Client: How does an antibody grip a site that mixes greasy side chains, which favor burial, with charges and a strand's polar backbone, which need partners once water is displaced? My target is a bacterial ubiquitin-like domain-containing protein.

Target sequence: MENKQDYDDEFIVNLTIDGSPYEEVEVKVTDPQKTIRDQIASIVAVFELPKLDNGGNPIQYLLGQFMDDGEDKILEFEDVDGREQALIDYNIQPGDHLHLISVPIAG

Starting Fv, heavy chain (HC) and light chain (LC): VH: QVQLVESGAEVKKPGSSVKVSCKASGGSFDDLDISWVRQAPGRGLEWMGRFFIPEGIINYAQNFPGRVTITADKSTSTVYMELRSLTSDDTAVYYCARALKRGRFGVWGQGTMVTVSS VL: AIRMTQSPSTLSASVGDRVTITCRASQTIGNNLAWYQQKPGKAPKLLIYDASTLESGVPSRFSGSGSGTEFTLTISSLQPDDFATYYCQQYQYLLELTFGQGTRLEIK

This is the structural model for those sequences.
Amino acid sequence: MENKQDYDDEFIVNLTIDGSPYEEVEVKVTDPQKTIRDQIASIVAVFELPKLDNGGNPIQYLLGQFMDDGEDKILEFEDVDGREQALIDYNIQPGDHLHLISVPIAG
Amino acid sequence: QVQLVESGAEVKKPGSSVKVSCKASGGSFDDLDISWVRQAPGRGLEWMGRFFIPEGIINYAQNFPGRVTITADKSTSTVYMELRSLTSDDTAVYYCARALKRGRFGVWGQGTMVTVSS
Amino acid sequence: AIRMTQSPSTLSASVGDRVTITCRASQTIGNNLAWYQQKPGKAPKLLIYDASTLESGVPSRFSGSGSGTEFTLTISSLQPDDFATYYCQQYQYLLELTFGQGTRLEIK
């Protein structure tokens, strides 16, 4: 990699997106210090994911980490002190499996 | 006004890798949405992956699991595509292309012929 | 992945003919469809986007129509310069952009 002034802090992760016809896609995140909230906004923007479900209700997107026990650990937007969290705060590693979770908000 | 110029033709052996470059000029690099698309001789177009530079997101086509890496060097305004574990089925012209809006490709590089043969 | 199927695979026509090429998507893509022309040894050229909007500099004899899953590219009066291969491409689902397999237009 020719990386002076390059995107040096990139992660390659496996991303599953709720409602997608695709099983998993490899996504490289070039700024792991970006907040979880902003990462989700970027993913939604890049892939132009829907903001309303089929019933016209708003969709909330969350980012989860796949855990060995088969449960997703939600990557919270803020810690207990209200500080915005980033991928690096959750020790996300290259090759980790992340899940973009869509949560319908009842209308 | 954005122009894309690719690196020269390559001849490779099976099992090796190739890294093709795509130099962008005539615009702001940080605003570009660059895809790689290949075309085997006499065959159709196959999308390989995309670097959406404004948001720092790269995603790859499902047909190339673990074989494609897209990187960039902002200082030279260059995007790279590396394809690993080459076989003769990877013989193709490799294009970089800039998406204008919603993934339609208005600007294309001239194409890079990669020939994989023993 | 969204499959894009073009028909016919090869089309032979005479100068002056009206030519229609079709493209079918395996799922609805709204109007998020582009048409490209590719001549031998050259990169594809964008002709039409959003199903029916003509790209700047493209002759008015080219037109596109359709929405959802069925789309057509029409050349109203075929010219010798229109010999090429034509591809449709969907961009509704940005996780994996897909092209049709192509239609080769041969001028008699």

Consultant: It has to match each kind of surface. All structures and binding effects here are predictions, with no binder made or tested. Numbering runs sequentially along each chain. We compare each mutant with the baseline, the best design up to that point.

Client: What does HC Ile57Pro do, in CDR-H2?

Consultant: It is predicted to be very harmful. HC Ile57 rests against Val46 on the target's helix, while the mutant has no reliable placement. Proline restricts the backbone and lacks an amide hydrogen, so it may distort a segment whose neighboring residues hydrogen-bond to the target.

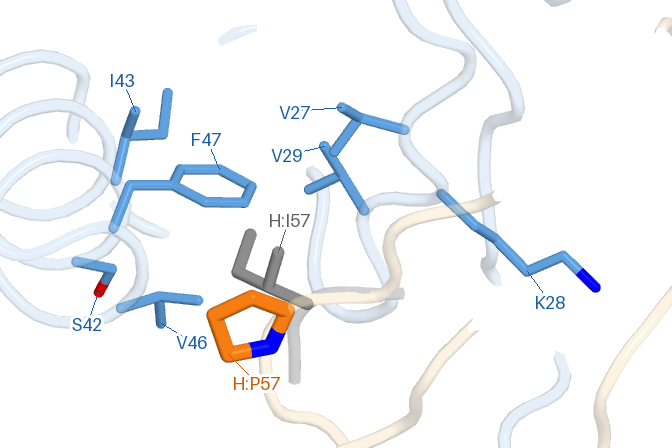
HC Ile57Pro is overlaid on the baseline pose near target Ile43, Val46 and Phe47, with the old side chain gray, the new one orange and target residues blue. These views use one predicted model apiece and draw its polar contacts as dashes; a bond that most other predictions lack is treated as absent in the text.

Client: And HC Arg50Gly+Ile53Phe+Ile57Gln, all in that loop?

Consultant: Together they are predicted to be very harmful. In the baseline, HC Arg50 hydrogen-bonds to the backbone of target Val46, HC Ile53 grazes target Tyr7, and HC Ile57 meets Val46. The mutant's pose is uncertain. Polar glutamine may suit that greasy spot poorly, but no single edit can be blamed.

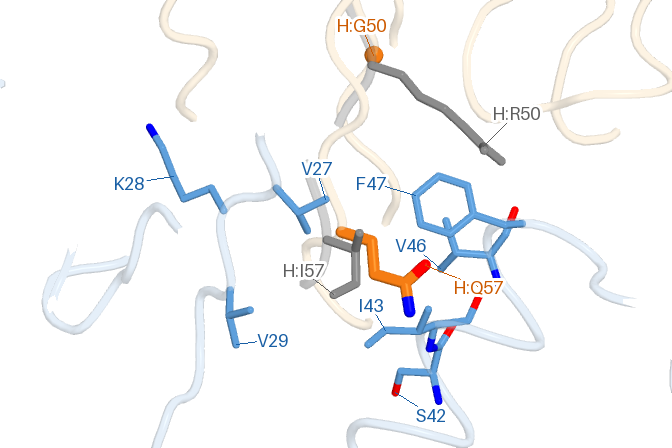
HC Arg50Gly+Ile57Gln is overlaid on the baseline pose beside target Val46 and Phe47.

Client: What about HC Ile57Met?

Consultant: This one is predicted to be harmless, with no real gain. Methionine keeps target Val46 and also reaches Val27, Ser42 and Ile43. However, HC Phe51 and Gly56 lose contacts with target Thr30, and HC Ala72 leaves target Tyr7, perhaps offsetting the longer reach.

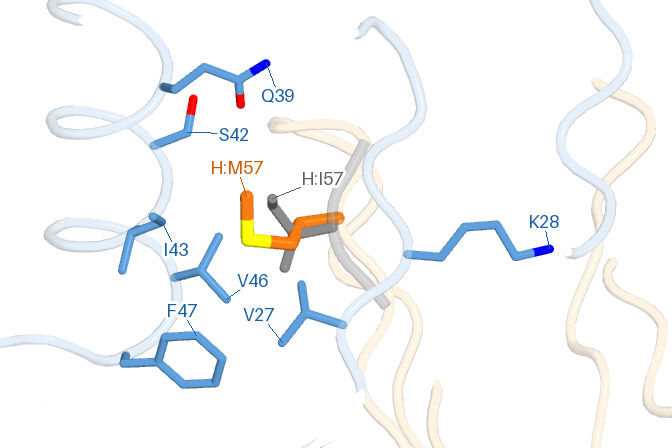
HC Ile57Met is shown with target Val27, Ser42, Ile43 and Val46.

Client: And HC Ile57Leu?

Consultant: Leucine is predicted to be harmless too. It touches target Val27, Ile43 and Phe47 as well as Val46, while HC Phe51 leaves target Thr30 and HC Ala72 leaves target Tyr7. The position seems to accept several hydrophobic shapes without rewarding extra contact.

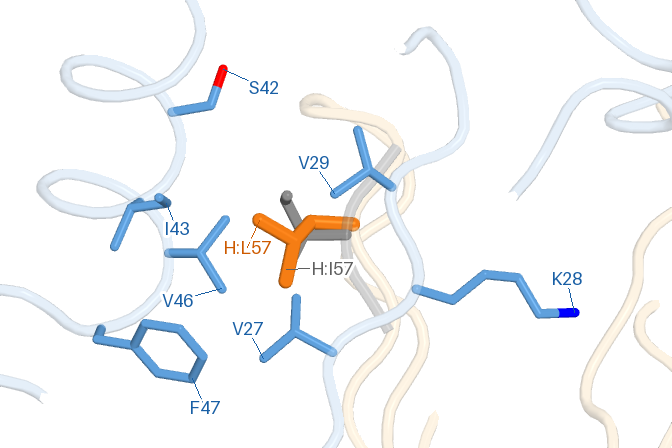
HC Ile57Leu is shown with target Val27, Ile43, Val46 and Phe47.

Client: How does LC Leu95Lys fare, in CDR-L3?

Consultant: It is predicted to be harmful. The leucine nestles among target Ile17, Tyr22, Val25 and Phe47, whereas the lysine mutant cannot be positioned with confidence. Burying a charge in that hydrophobic pocket is probably costly.

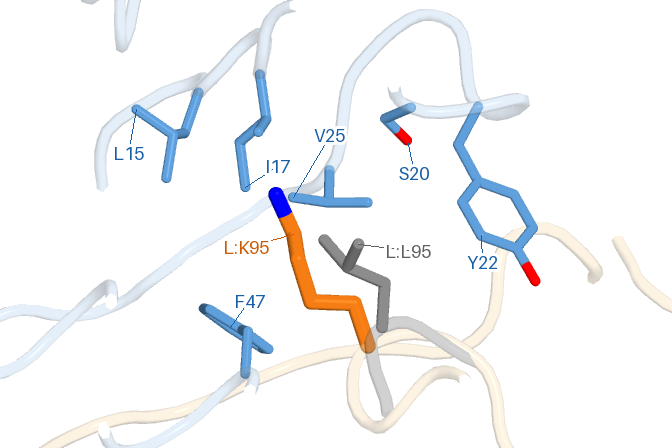
LC Leu95Lys is overlaid on the baseline pose among target Ile17, Tyr22, Val25 and Phe47.

Client: What happens with HC Ile58Ser, in CDR-H2?

Consultant: The edit is predicted to be harmless. Like isoleucine, serine lies against target Lys28 and makes a backbone-to-backbone hydrogen bond with it, which needs no particular side chain. Elsewhere, HC Ile57 gains target Ile43 and HC Ala72 loses target Tyr7.

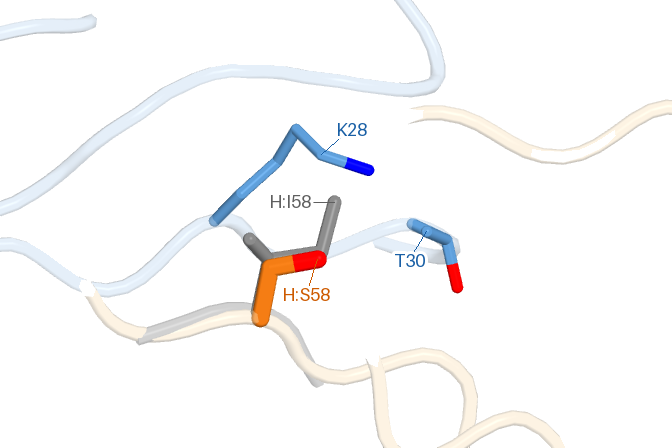
HC Ile58Ser is shown beside target Lys28 and Thr30.

Client: What about LC Leu95Tyr?

Consultant: Tyrosine is predicted to be very helpful, and this mutant becomes the baseline. It keeps leucine's contacts with target Ile17, Tyr22, Val25 and Phe47 and adds a hydrogen bond to target Ser20. The ring probably fills the pocket while its hydroxyl finds a polar partner. That apparently outweighs weaker contact between HC Arg102 and target Glu48, and the departure of HC Phe51 and Ala72 from target Tyr7.

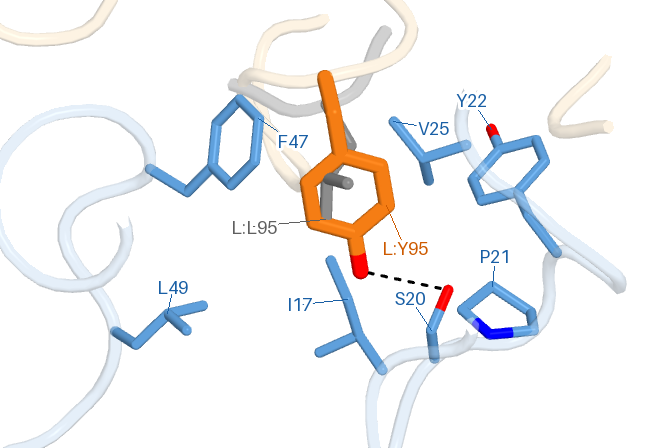
LC Leu95Tyr is shown among target Ile17, Ser20, Tyr22, Val25 and Phe47.

Client: And next door, LC Glu96Ser?

Consultant: It is predicted to be harmless. Serine stays against target Tyr22, as glutamate does, and adds a hydrogen bond to it. That brings no clear gain, perhaps because the bond only replaces one to water, so the baseline stands.

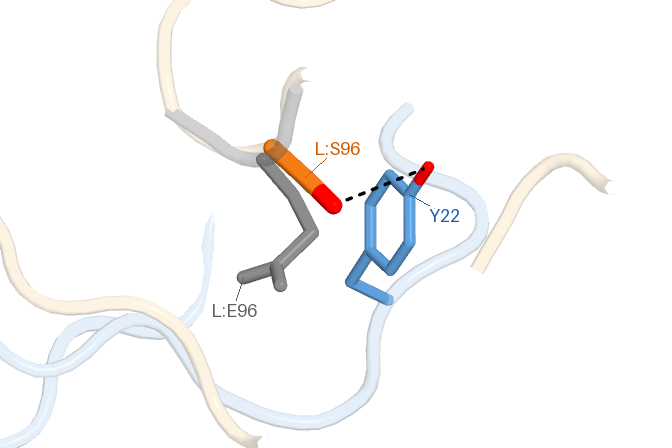
LC Glu96Ser is shown beside target Tyr22.

Client: How about HC Ile58Val?

Consultant: Valine is also predicted to be harmless, and is not adopted here. Both the backbone bond and the contact with target Lys28 persist, again suggesting that the main chain does the work.

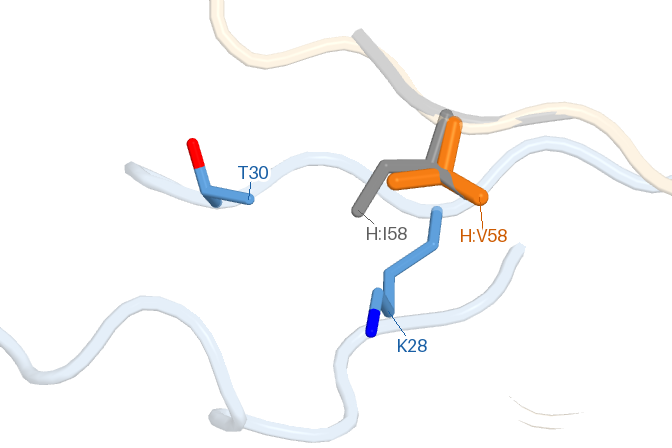
HC Ile58Val is shown beside target Lys28 and Thr30.

Client: What does HC Arg102Lys do, in CDR-H3?

Consultant: The swap is predicted to be harmless. In this baseline the arginine only brushes target Glu48, and lysine does the same with the same charge, so little changes.

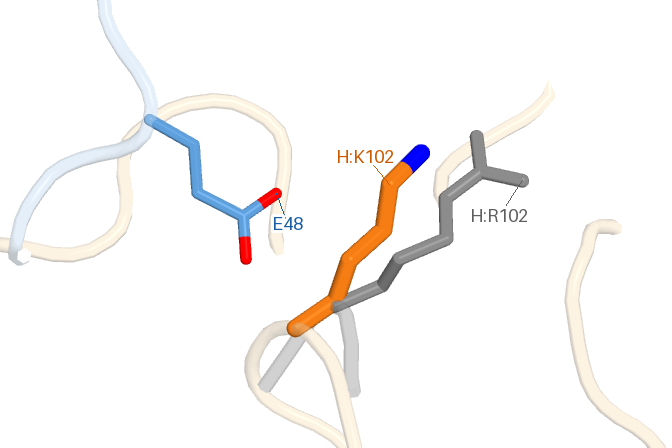
HC Arg102Lys is shown near target Glu48.

Client: And HC Gly56Arg+Ile57Val+Ile58Leu?

Consultant: That combination is predicted to be harmful. HC Val57 still meets target Val46, and HC Leu58 keeps the backbone bond to target Lys28. HC Arg56 leans on target Thr30 but loses glycine's backbone hydrogen bond to it. The loop may need glycine's flexibility, though this mutant does not isolate that edit.

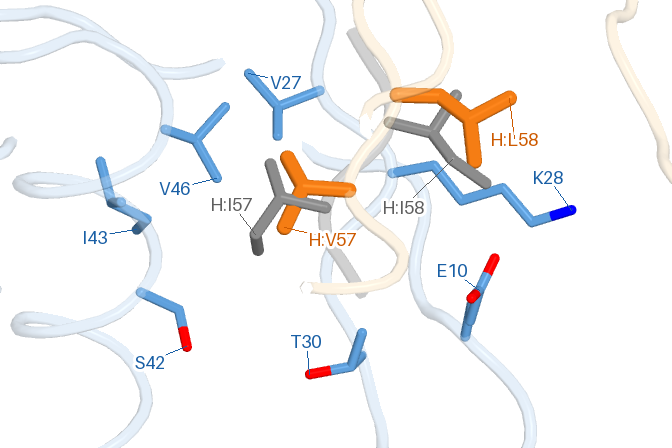
HC Ile57Val+Ile58Leu is shown near target Lys28, Thr30 and Val46.

Client: What about HC Phe52Tyr, in CDR-H2?

Consultant: The added hydroxyl is predicted to be harmless. Either ring sits against target Val46, and the hydroxyl finds no new partner on the target. Phenylalanine stays.

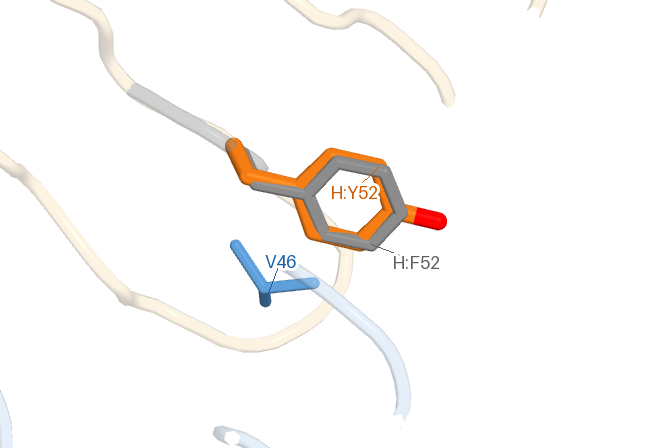
HC Phe52Tyr is shown beside target Val46.

Client: And HC Glu55Leu, in the same loop?

Consultant: It is predicted to be very harmful. The glutamate touches target Ser42 and Val46, hydrogen-bonds to Ser42, and bonds through its backbone to target Lys34. With leucine, no dependable pose emerges. An acidic group plausibly suits this polar spot near a lysine better than a hydrocarbon does.

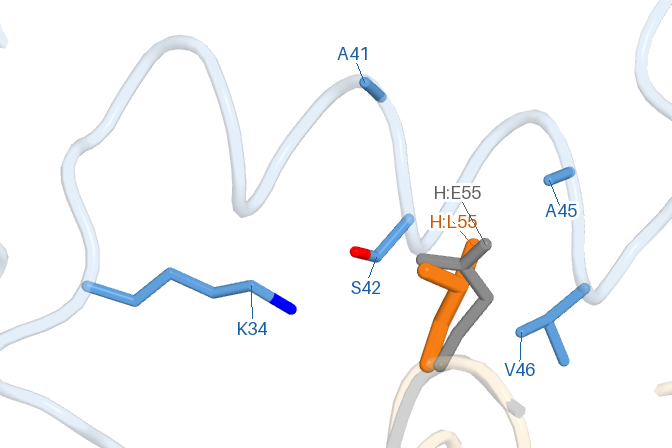
HC Glu55Leu is overlaid on the baseline pose near target Lys34, Ser42 and Val46.

Client: What comes of HC Arg50Ile+Ile58Val with LC Glu96Ser?

Consultant: The set is predicted to be helpful, and all three edits enter the baseline. HC Ile50 gives up arginine's contact and hydrogen bond with target Val46, HC Val58 keeps its hold on target Lys28, and LC Ser96 hydrogen-bonds to target Tyr22. HC Phe52 gains target Phe47, and HC Ile57 gains target Ile43. HC Asn59 trades contact with target Val27 for a bond to the backbone of target Glu26, while HC Glu55 loses its bond to target Ser42.

The valine and serine each make little difference alone. Removing arginine may let the loop settle against the hydrophobic patch, but the gain could equally depend on the combination.

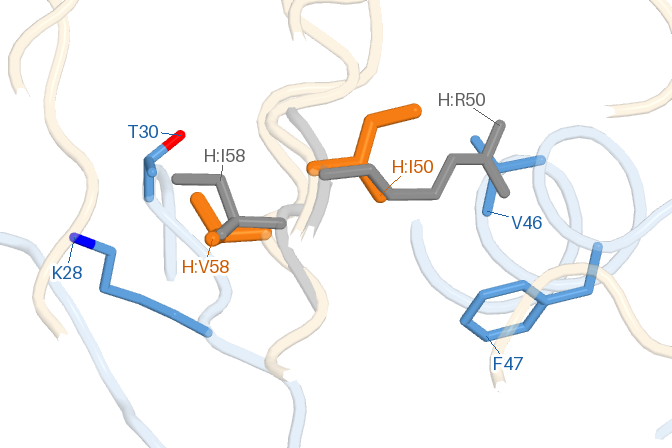
HC Arg50Ile+Ile58Val is shown with target Lys28, Thr30, Val46 and Phe47.

Client: How does LC Leu94Phe fare, in CDR-L3?

Consultant: Phenylalanine is predicted to be very harmful. Leucine contacts target Phe47 and Glu48, whereas the ring contacts Val46 and Phe47, and the pose shifts. HC Phe52 and Asn59 lose target Phe47, and HC Val58 no longer rests on target Lys28, although HC Tyr60 picks up target Glu10. The ring seems too bulky for the existing fit.

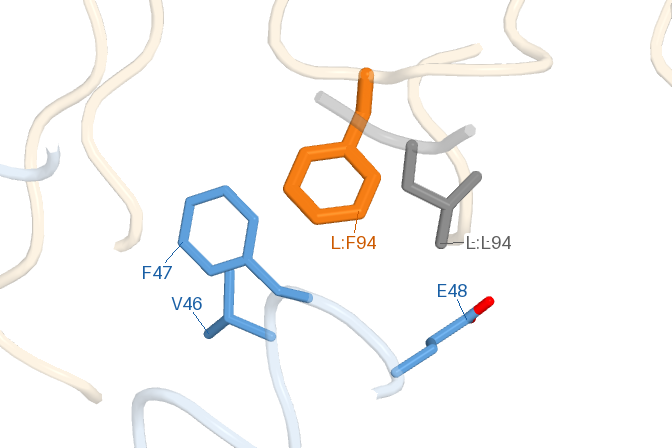
LC Leu94Phe is shown with target Val46, Phe47 and Glu48.

Client: And LC Tyr91Gln, also in CDR-L3?

Consultant: It is predicted to be helpful and joins the baseline. Neither side chain has a lasting contact with the target, though LC Ala1 gains one with target Tyr22. The contacts do not really explain this result; an indirect effect on loop shape is possible.

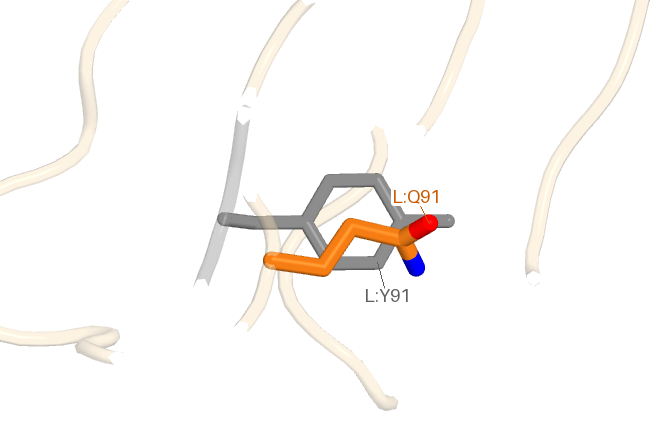
LC Tyr91Gln is shown with no target residue close enough to draw.

Client: What about HC Gly103Leu, in CDR-H3?

Consultant: That edit is predicted to be very harmful. Glycine skims target Glu48, leucine makes no persistent contact, and HC Tyr60 stops resting against target Lys28. Such small changes hardly explain the drop. The loop may need glycine's small size or backbone freedom.

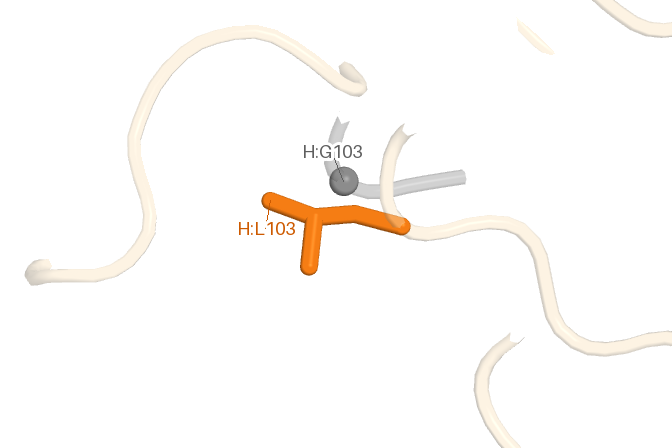
HC Gly103Leu is shown with no target residue close enough to draw.

Client: Which design comes out best?

Consultant: The one carrying HC Arg50Ile+Ile58Val and LC Tyr91Gln+Leu95Tyr+Glu96Ser. It is predicted to be far better than the start, with a confidently modelled interface.

Its sequence: VH: QVQLVESGAEVKKPGSSVKVSCKASGGSFDDLDISWVRQAPGRGLEWMGIFFIPEGIVNYAQNFPGRVTITADKSTSTVYMELRSLTSDDTAVYYCARALKRGRFGVWGQGTMVTVSS VL: AIRMTQSPSTLSASVGDRVTITCRASQTIGNNLAWYQQKPGKAPKLLIYDASTLESGVPSRFSGSGSGTEFTLTISSLQPDDFATYYCQQQQYLYSLTFGQGTRLEIK

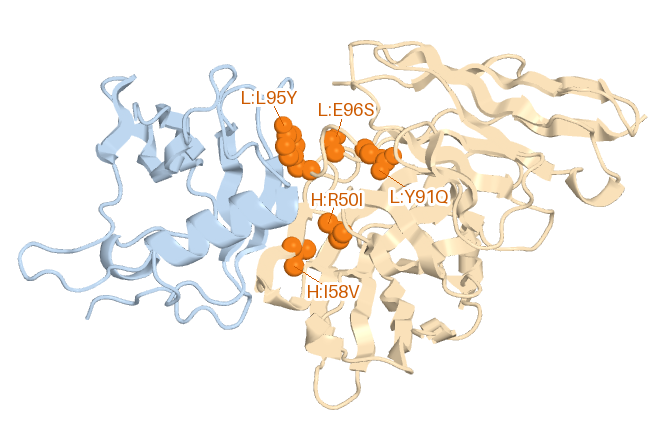
The whole final complex shows the target in pale blue, the binder in pale orange and the side chains changed from the start as orange spheres.

Client: So what does this target want from a binder?

Consultant: The predictions favor tyrosine at LC 95, occupying the pocket of target Ile17, Tyr22, Val25 and Phe47 while hydrogen-bonding to target Ser20. Around Val46 and Phe47 on the target's helix, they favor an aromatic ring at HC 52, isoleucine, leucine or methionine at HC 57, and leucine at LC 94. Along the target's strand, HC Gly56, Val58 and Tyr60 make backbone bonds to Thr30, Lys28 and Glu26 respectively, with latitude in the side chain at HC 58.

They also favor keeping glutamate at HC 55, glycine at HC 103 and, less certainly, glycine at HC 56. Glutamine at LC 91 and the combination of HC Ile50, HC Val58 and LC Ser96 are favored for less clear reasons. They argue against lysine at LC 95, proline at HC 57, leucine at HC 55 or 103, and phenylalanine at LC 94.